Substitutions in an antibody Fv against an McjB C-terminal domain-containing protein

The binder covers a mostly helical surface on a microcin J25-processing protein McjB C-terminal domain-containing protein from Actinomycetes. Arginines sit there among leucines and alanines, with short stretches of loop alongside. All structures and binding effects are predicted from modelled interfaces, not measured.

Target: MSTLVALPEPIALTGREQLRGRTALLATRLLLARHRSHPDRLAAHLAVRARGFSRATAQQARHAQTVITTLSPRCGSGRGCLPRSIATALACRALYLTWPTWRVGMRYPPLMSHAWVQADGQPIGDDPEVIAAYTPTYTVGPEGAP

Starting Fv: VH: QVQLQESGAEVMKPGASVKISCKATGYDFFMFFAEWMKQRPGGGLEYIGEIAPGFGLTYYNEKFKGKATFTADTSSNTAYMQLSSLTSEDSAVYYCARYDGSNEYWGQGTTLTVSS VL: DIELTQSPATLSVTPGDSVSLSCRASQSDLYNFHWYQQKSHEPPRLLIKYRTTRQSGIPSRFSGSGSGTDFTLSINSVETEDFGMYFCGQTNSDPYTFGGGTKLEIK

Co-folded model of the target and the binder:
Amino acid sequence: MSTLVALPEPIALTGREQLRGRTALLATRLLLARHRSHPDRLAAHLAVRARGFSRATAQQARHAQTVITTLSPRCGSGRGCLPRSIATALACRALYLTWPTWRVGMRYPPLMSHAWVQADGQPIGDDPEVIAAYTPTYTVGPEGAP
Amino acid sequence: QVQLQESGAEVMKPGASVKISCKATGYDFFMFFAEWMKQRPGGGLEYIGEIAPGFGLTYYNEKFKGKATFTADTSSNTAYMQLSSLTSEDSAVYYCARYDGSNEYWGQGTTLTVSS
Amino acid sequence: DIELTQSPATLSVTPGDSVSLSCRASQSDLYNFHWYQQKSHEPPRLLIKYRTTRQSGIPSRFSGSGSGTDFTLSINSVETEDFGMYFCGQTNSDPYTFGGGTKLEIK
Repeated sequence: MSTLVALPEPIALTGREQLRGRTALLATRLLLARHRSHPDRLAAHLAVRARGFSRATAQQARHAQTVITTLSPRCGSGRGCLPRSIATALACRALYLTWPTWRVGMRYPPLMSHAWVQADGQPIGDDPEVIAAYTPTYTVGPEGAP
Repeated sequence: QVQLQESGAEVMKPGASVKISCKATGYDFFMFFAEWMKQRPGGGLEYIGEIAPGFGLTYYNEKFKGKATFTADTSSNTAYMQLSSLTSEDSAVYYCARYDGSNEYWGQGTTLTVSS
Repeated sequence: DIELTQSPATLSVTPGDSVSLSCRASQSDLYNFHWYQQKSHEPPRLLIKYRTTRQSGIPSRFSGSGSGTDFTLSINSVETEDFGMYFCGQTNSDPYTFGGGTKLEIK
């Protein structure tokens, strides 16, 4: 469960941002419908989509996340961390030809999970100190991604 | 390794319609986008719009609304652009462009000539 | 519409020269700003995306720079395969627009 909200207000989007952001959200829904109960398969599918892309900058990843939360306010909520993280990565690919490092991690105690993206060594939309408490269990990035 | 093949050159009369195709191979079905551009002789490029074939989403530059219509056939991984009510101002090379994850690829172009 | 004005219209050089191509935008701070190359009878290809990021497979002699309204494509030690047209383009705001091009030709 995510405890962080990415951005509080929507922004005006270009036609390309709307089209590619909606596509990322729909693709995210399909991936989760098929693979939600199989995180290893989900990560493998994302790895295929990350292959060959350059590393995203934090600016790119933040803008991609803003596009996603503008189009899907649920992705901006605390319960939306997994779909937000996947849709943000796919939108970053679609908008910028880059991939932010996608992660799912666990913390204990208590046992909690979280999904997020990173770029330029920064978690995007999450407090870095909160993320530091999580141990990544899945990581999907382009080769050489921090 | 996306390969883009556009349909061949067309010579058309004013008032007719034409449909230009853009077939891709080796591309991810879900996150497939086909962008369309126009280049007149001696002129720069103009963006017409794009389609996301996997989900049927379209976007048109306002200048080309009513002129261009995008469709796609997902079974053949082919995007189409129809240009209607042709005039001599539609004479140009039309490109499709697609993105494979590493590079943006452009088709070879379709030359359209509209003449009386 | 964001207007992109390229200069010069034609740039005549000898292979081995270093050159800079200019593009001026009517609006400041275009992050989604790109450079394209188009050789005769070929489609355009993306060279530089997002002001400075070289596309995969593009030689290191190509580089992009600039901020505000002024953007530059630099080619160090021009090679014979580099001759052709160069366009700037922006996908920052609707509608997406392109410059008129600079022709790089042999002196």

HC and LC mark the binder's heavy and light chains, each numbered sequentially rather than by an antibody scheme. Every candidate is built on and compared with the parent, the best design so far.

HC Phe33Asn replaces a CDR-H1 ring that packs against target Leu19, Arg20, Thr23 and Ala94. In this binder, the substitution is predicted to reduce binding sharply. No reliable pose emerges, perhaps because a small amide cannot fill the space between these helical residues.

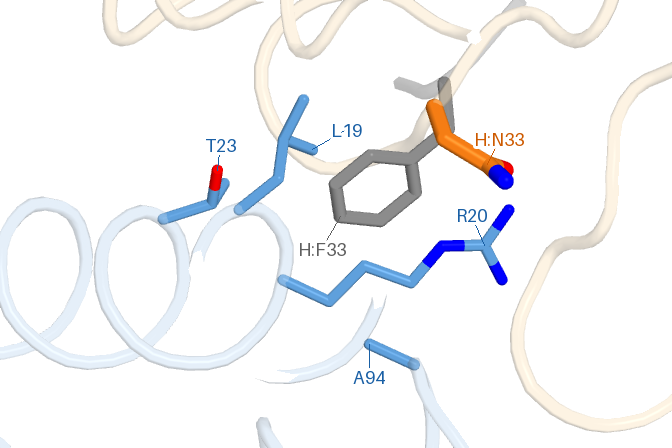
HC Phe33Asn, laid onto the parent's pose, with the old side chain gray, the new one orange and target Leu19, Arg20, Thr23 and Ala94 blue. The close-ups each come from a single predicted structure, whose polar contacts are dashed; the discussion ignores those that don't recur across predictions.

HC Phe55Glu and HC Leu57Arg put charges into CDR-H2, where the phenylalanine covers target Thr23, Leu26, Ala27 and Leu30 and the leucine meets Leu19 and Arg22. The variant is thought to be far less able to bind. Its placement is uncertain. Charges probably suit this largely nonpolar helix face poorly, though their effects cannot be separated.

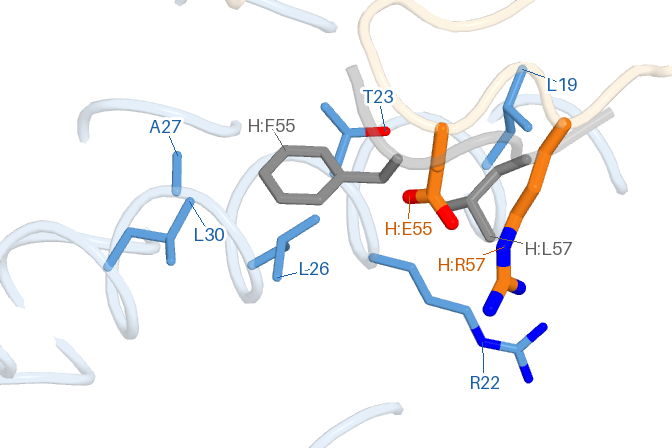
HC Phe55Glu and Leu57Arg near target Leu19, Arg22, Leu26 and Leu30.

HC Phe33Asp puts an acid in place of the ring lying on target Leu19, Arg20, Thr23 and Ala94. On a quick computed pass, it seems to hurt binding badly. Again there is no dependable pose, suggesting that a charge complementary to Arg20 cannot replace the ring's packing.

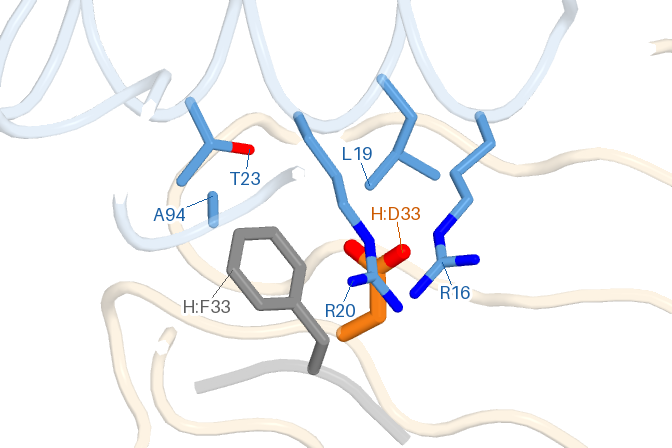
HC Phe33Asp, laid onto the parent's pose, near target Arg16, Leu19 and Arg20.

HC Tyr99Glu changes a CDR-H3 residue that rests on target Leu97. What happens to predicted binding is that it goes up. The glutamate keeps that contact and adds salt bridges to target Arg16 and Arg20, the likely source of the gain. HC Ser102 also picks up a hydrogen bond to the target, while LC Tyr31 stops packing on target Gln60 and LC Lys49 ends up near the like-charged Arg16. This candidate becomes the parent.

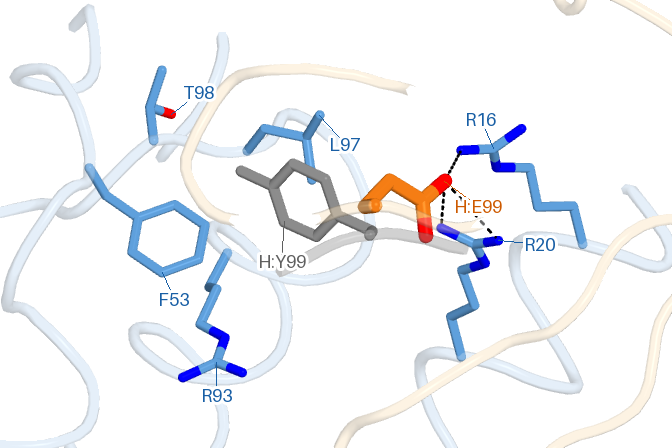
HC Tyr99Glu with target Arg16, Arg20 and Leu97.

HC Gly101Leu adds a side chain where CDR-H3 only grazes target Gly52, Phe53 and Leu97. As long as it is included, the binder is expected to underperform the parent. The leucine packs on Gly52 and Phe53, and HC Ser102 loses its bond to the Leu97 backbone. These contacts leave the cause unclear.

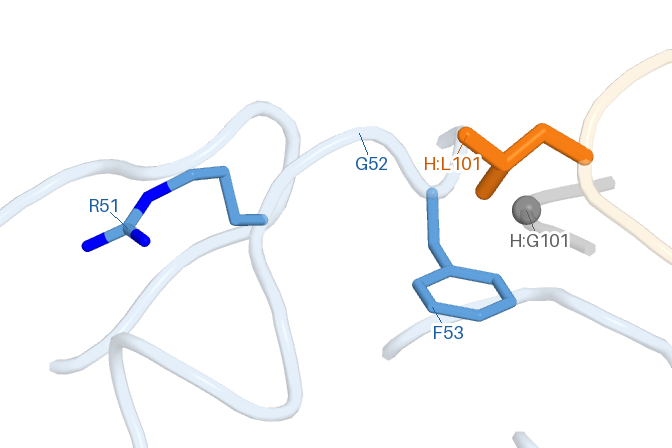
HC Gly101Leu beside target Arg51, Gly52 and Phe53.

HC Ser102Gly removes a CDR-H3 hydroxyl from a residue that hydrogen-bonds to target Ser54 and the Leu97 backbone. Per the model, it probably impairs recognition. Glycine makes no lasting contact, so the lost bonds or a looser loop may be responsible, even though LC Tyr96 gains a bond to target Arg16.

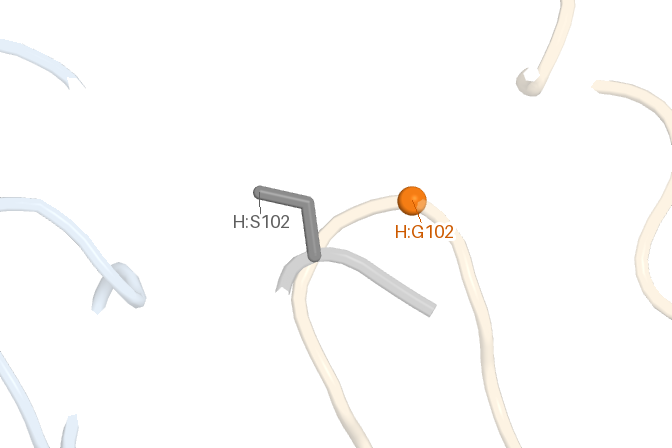
HC Ser102Gly, with the parent laid onto the new pose and no target residue close enough to draw.

HC Gly101Glu replaces the glycine that brushes target Gly52, Phe53 and Leu97. In this binder, it makes little difference to predicted binding, and the parent stays. Glutamate packs on Gly52 and Phe53 and costs HC Ser102 its backbone bond, just as leucine does. That loss alone therefore cannot explain leucine's result; the site may simply tolerate a polar tip better.

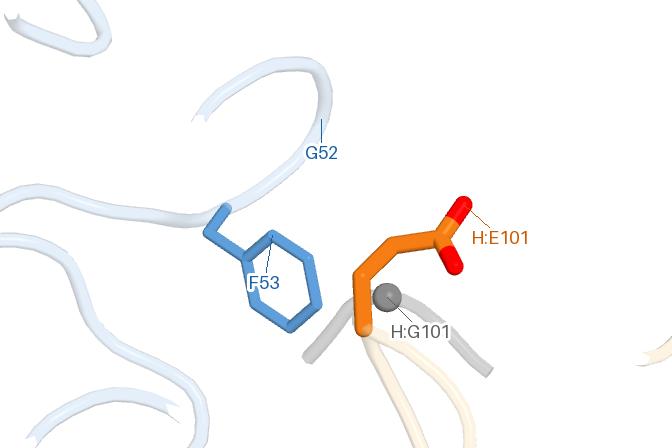
HC Gly101Glu beside target Gly52 and Phe53.

HC Phe55Leu shrinks the side chain spanning target Thr23, Leu26, Ala27 and Leu30. The variant is thought to be less able to bind. Leucine reaches only Thr23 and Leu26, and HC Asp28 loses its salt bridge to target Arg93. Covering this stretch of helix seems to take size as well as nonpolar character.

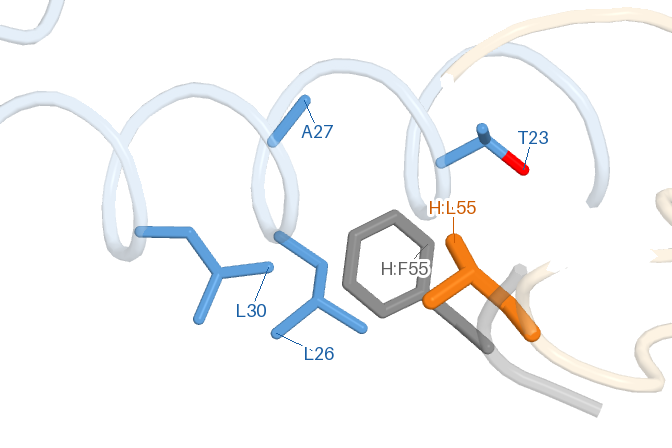
HC Phe55Leu against target Thr23, Leu26, Ala27 and Leu30.

HC Leu57Ile alters the contact with target Leu19 and Arg22, while HC Glu99Trp replaces the acid that touches Leu97 and bridges Arg16 and Arg20. A quick computed pass suggests the pair hurts binding. Isoleucine adds a contact with Leu26, but tryptophan keeps only Leu97, and HC Ser102's backbone bond goes. The missing salt bridges are a plausible cause, although neither substitution is tested alone.

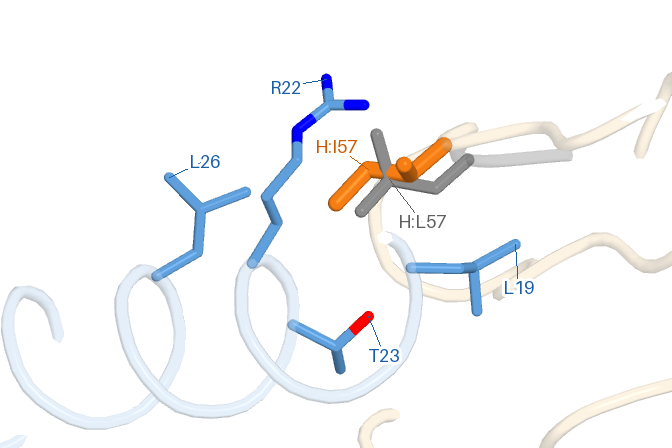
HC Leu57Ile near target Leu19, Arg22, Thr23 and Leu26.

HC Leu57Phe enlarges the residue on target Leu19 and Arg22, and HC Thr58Lys changes a neighbor that scarcely reaches Leu19. Predicted binding stays roughly put, so neither is kept. The ring adds Thr23, the lysine remains peripheral, and a salt bridge to target Arg16 passes from HC Glu99 to HC Glu50. The gains and losses may cancel.

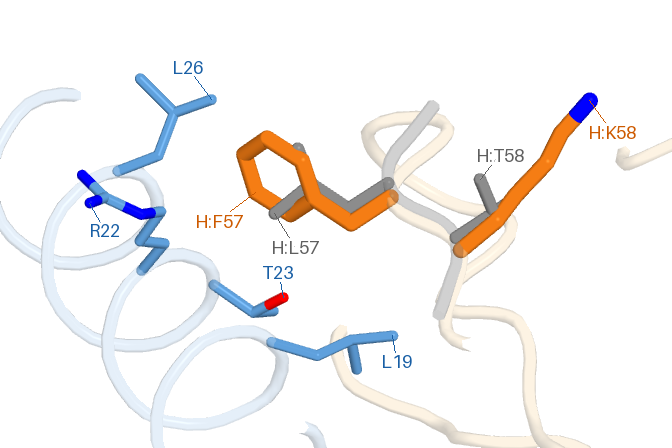
HC Leu57Phe and Thr58Lys near target Leu19, Arg22 and Thr23.

HC Gly101Gln places an amide at the glycine skimming target Gly52, Phe53 and Leu97. With it included, the binder is expected to track the parent closely, and it is not adopted. Glutamine packs on Gly52 and Phe53 and hydrogen-bonds to the target Arg51 backbone, while HC Ser102's backbone bond disappears. This fits a site that accepts polar side chains without rewarding them.

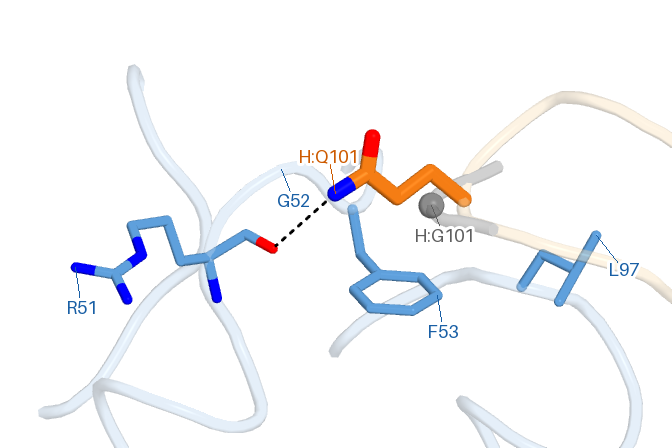
HC Gly101Gln with target Arg51, Gly52, Phe53 and Leu97.

HC Leu57Phe, at the contact with target Leu19 and Arg22, is now paired with LC Asn92Ser, at a CDR-L3 position just touching Thr14. Per the model, the pair probably impairs recognition. The ring again adds Thr23, and the serine has no stable contact. Such small changes do not explain the drop or assign it to either substitution.

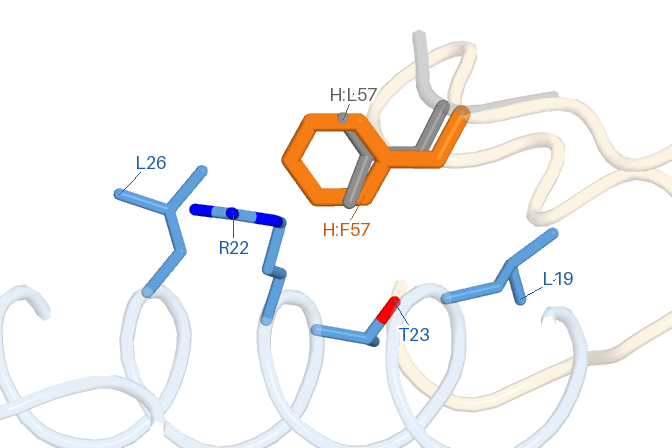
HC Leu57Phe near target Leu19, Arg22, Thr23 and Leu26.

HC Gly101Glu, at the faint contact with target Gly52, Phe53 and Leu97, is combined with LC Thr91Asp, at a CDR-L3 position with no consistent target contact. In this binder, the pair is predicted to boost binding. The aspartate packs against target Arg16 and forms a salt bridge with it, while HC Glu99 gives up its own bridge to that arginine. HC Glu101 packs on Gly52 and Phe53, and HC Ser102 lets go of the target. Since Gly101Glu alone is neutral, the aspartate probably drives the gain, perhaps also by easing the like-charge encounter between LC Lys49 and Arg16, which disappears. Both substitutions enter the parent.

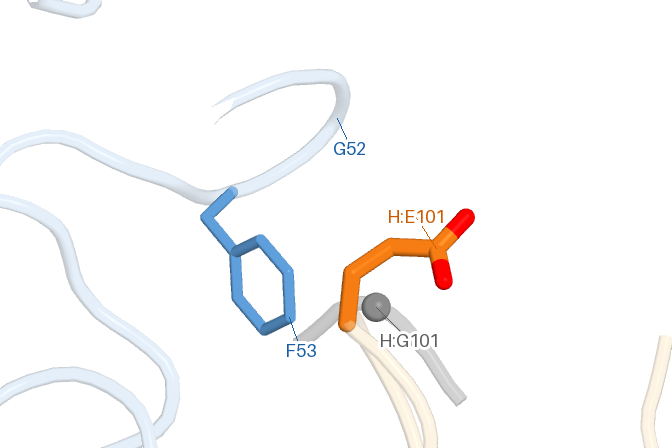
HC Gly101Glu next to target Gly52 and Phe53.

LC Tyr96Met replaces a CDR-L3 residue that packs on target Arg16 and hydrogen-bonds to its backbone and to Thr14. The variant is thought to be about as able to bind, and the parent stands. Methionine keeps only the packing, which suggests that those hydrogen bonds add little.

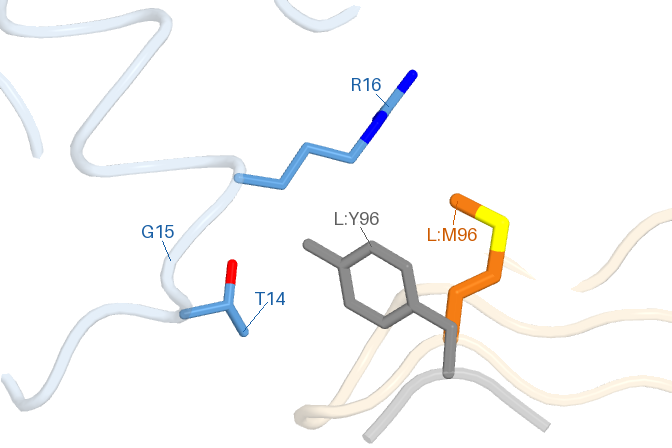
LC Tyr96Met with target Thr14, Gly15 and Arg16.

HC Ser102Gly is tried in the current parent, where the serine has no persistent target contact. On a quick computed pass, it seems binding-neutral and is not kept. Glycine grazes target Gly52, Phe53 and Leu97; HC Glu99 loses its bridge to Arg20, while the HC Met31 backbone gains a bond to Arg93. The earlier penalty probably vanishes because the serine now has no bonds to lose.

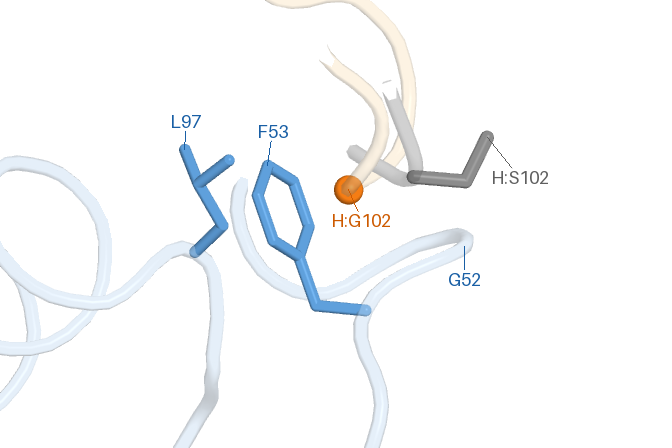
HC Ser102Gly near target Gly52, Phe53 and Leu97.

HC Phe33Asn removes the ring on target Leu19, Arg20, Thr23 and Ala94, and LC Ser93Arg adds a charge at a slight contact with Thr14. Predicted binding goes down steeply. No trustworthy pose is found. Phe33Asn alone does the same to the starting design, so it is probably sufficient here, and the arginine's effect is unknown.

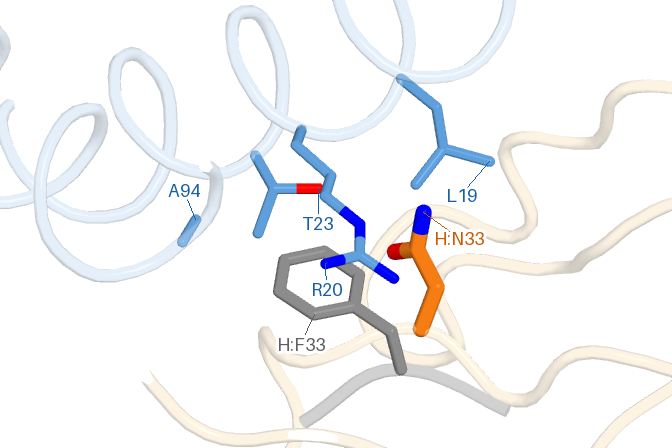
HC Phe33Asn, laid onto the parent's pose, among target Leu19, Arg20, Thr23 and Ala94.

HC Phe33Tyr adds a hydroxyl to that same ring, while LC Tyr50Glu replaces a CDR-L2 residue that packs on target Tyr96 and hydrogen-bonds to the Leu95 backbone. With both included, the binder is expected to fall far short of the parent. HC Tyr33 keeps the ring's contacts, but the glutamate hardly reaches target Tyr96. HC Asp28 loses its bridges to target Arg49 and Arg93, and HC Met31 leaves Leu90. Either a crowded hydroxyl or the lost light-chain packing could be responsible.

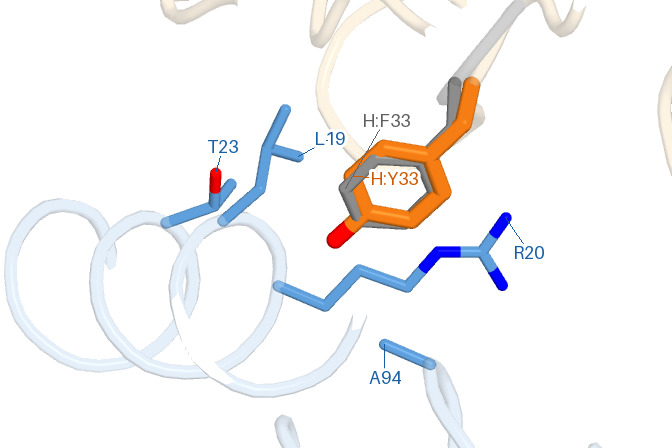
HC Phe33Tyr with target Leu19, Arg20, Thr23 and Ala94.

The best design overall carries HC Tyr99Glu, HC Gly101Glu and LC Thr91Asp. It is predicted to bind far better than the start, with a confidently modelled interface.

Final Fv: VH: QVQLQESGAEVMKPGASVKISCKATGYDFFMFFAEWMKQRPGGGLEYIGEIAPGFGLTYYNEKFKGKATFTADTSSNTAYMQLSSLTSEDSAVYYCAREDESNEYWGQGTTLTVSS VL: DIELTQSPATLSVTPGDSVSLSCRASQSDLYNFHWYQQKSHEPPRLLIKYRTTRQSGIPSRFSGSGSGTDFTLSINSVETEDFGMYFCGQDNSDPYTFGGGTKLEIK

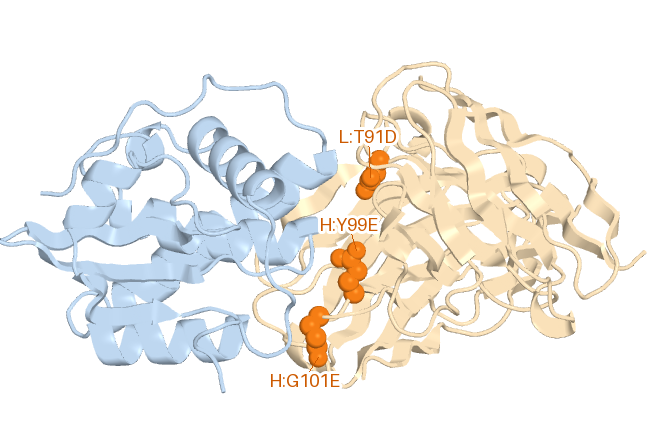
The final complex, with the target pale blue, the binder pale orange and the substituted side chains as orange spheres.

For this target, the predictions favor aromatic packing on the helices and acids facing the arginines. HC Phe33 fits against target Leu19, Arg20, Thr23 and Ala94, and HC Phe55 spans the helix face from Thr23 to Leu30. HC Glu99 and LC Asp91 join HC Glu35 and Glu50 around target Arg16 and Arg20, while HC Asp28 pairs with Arg49 and Arg93. Polar side chains are tolerated at HC position 101, and methionine at LC position 96.

The predictions argue against small polar residues at HC 33, leucine at HC 55 or 101, charging HC 55 and 57 together, and combining HC Tyr33 with LC Glu50. They also favor keeping HC Ser102 wherever it hydrogen-bonds to the target.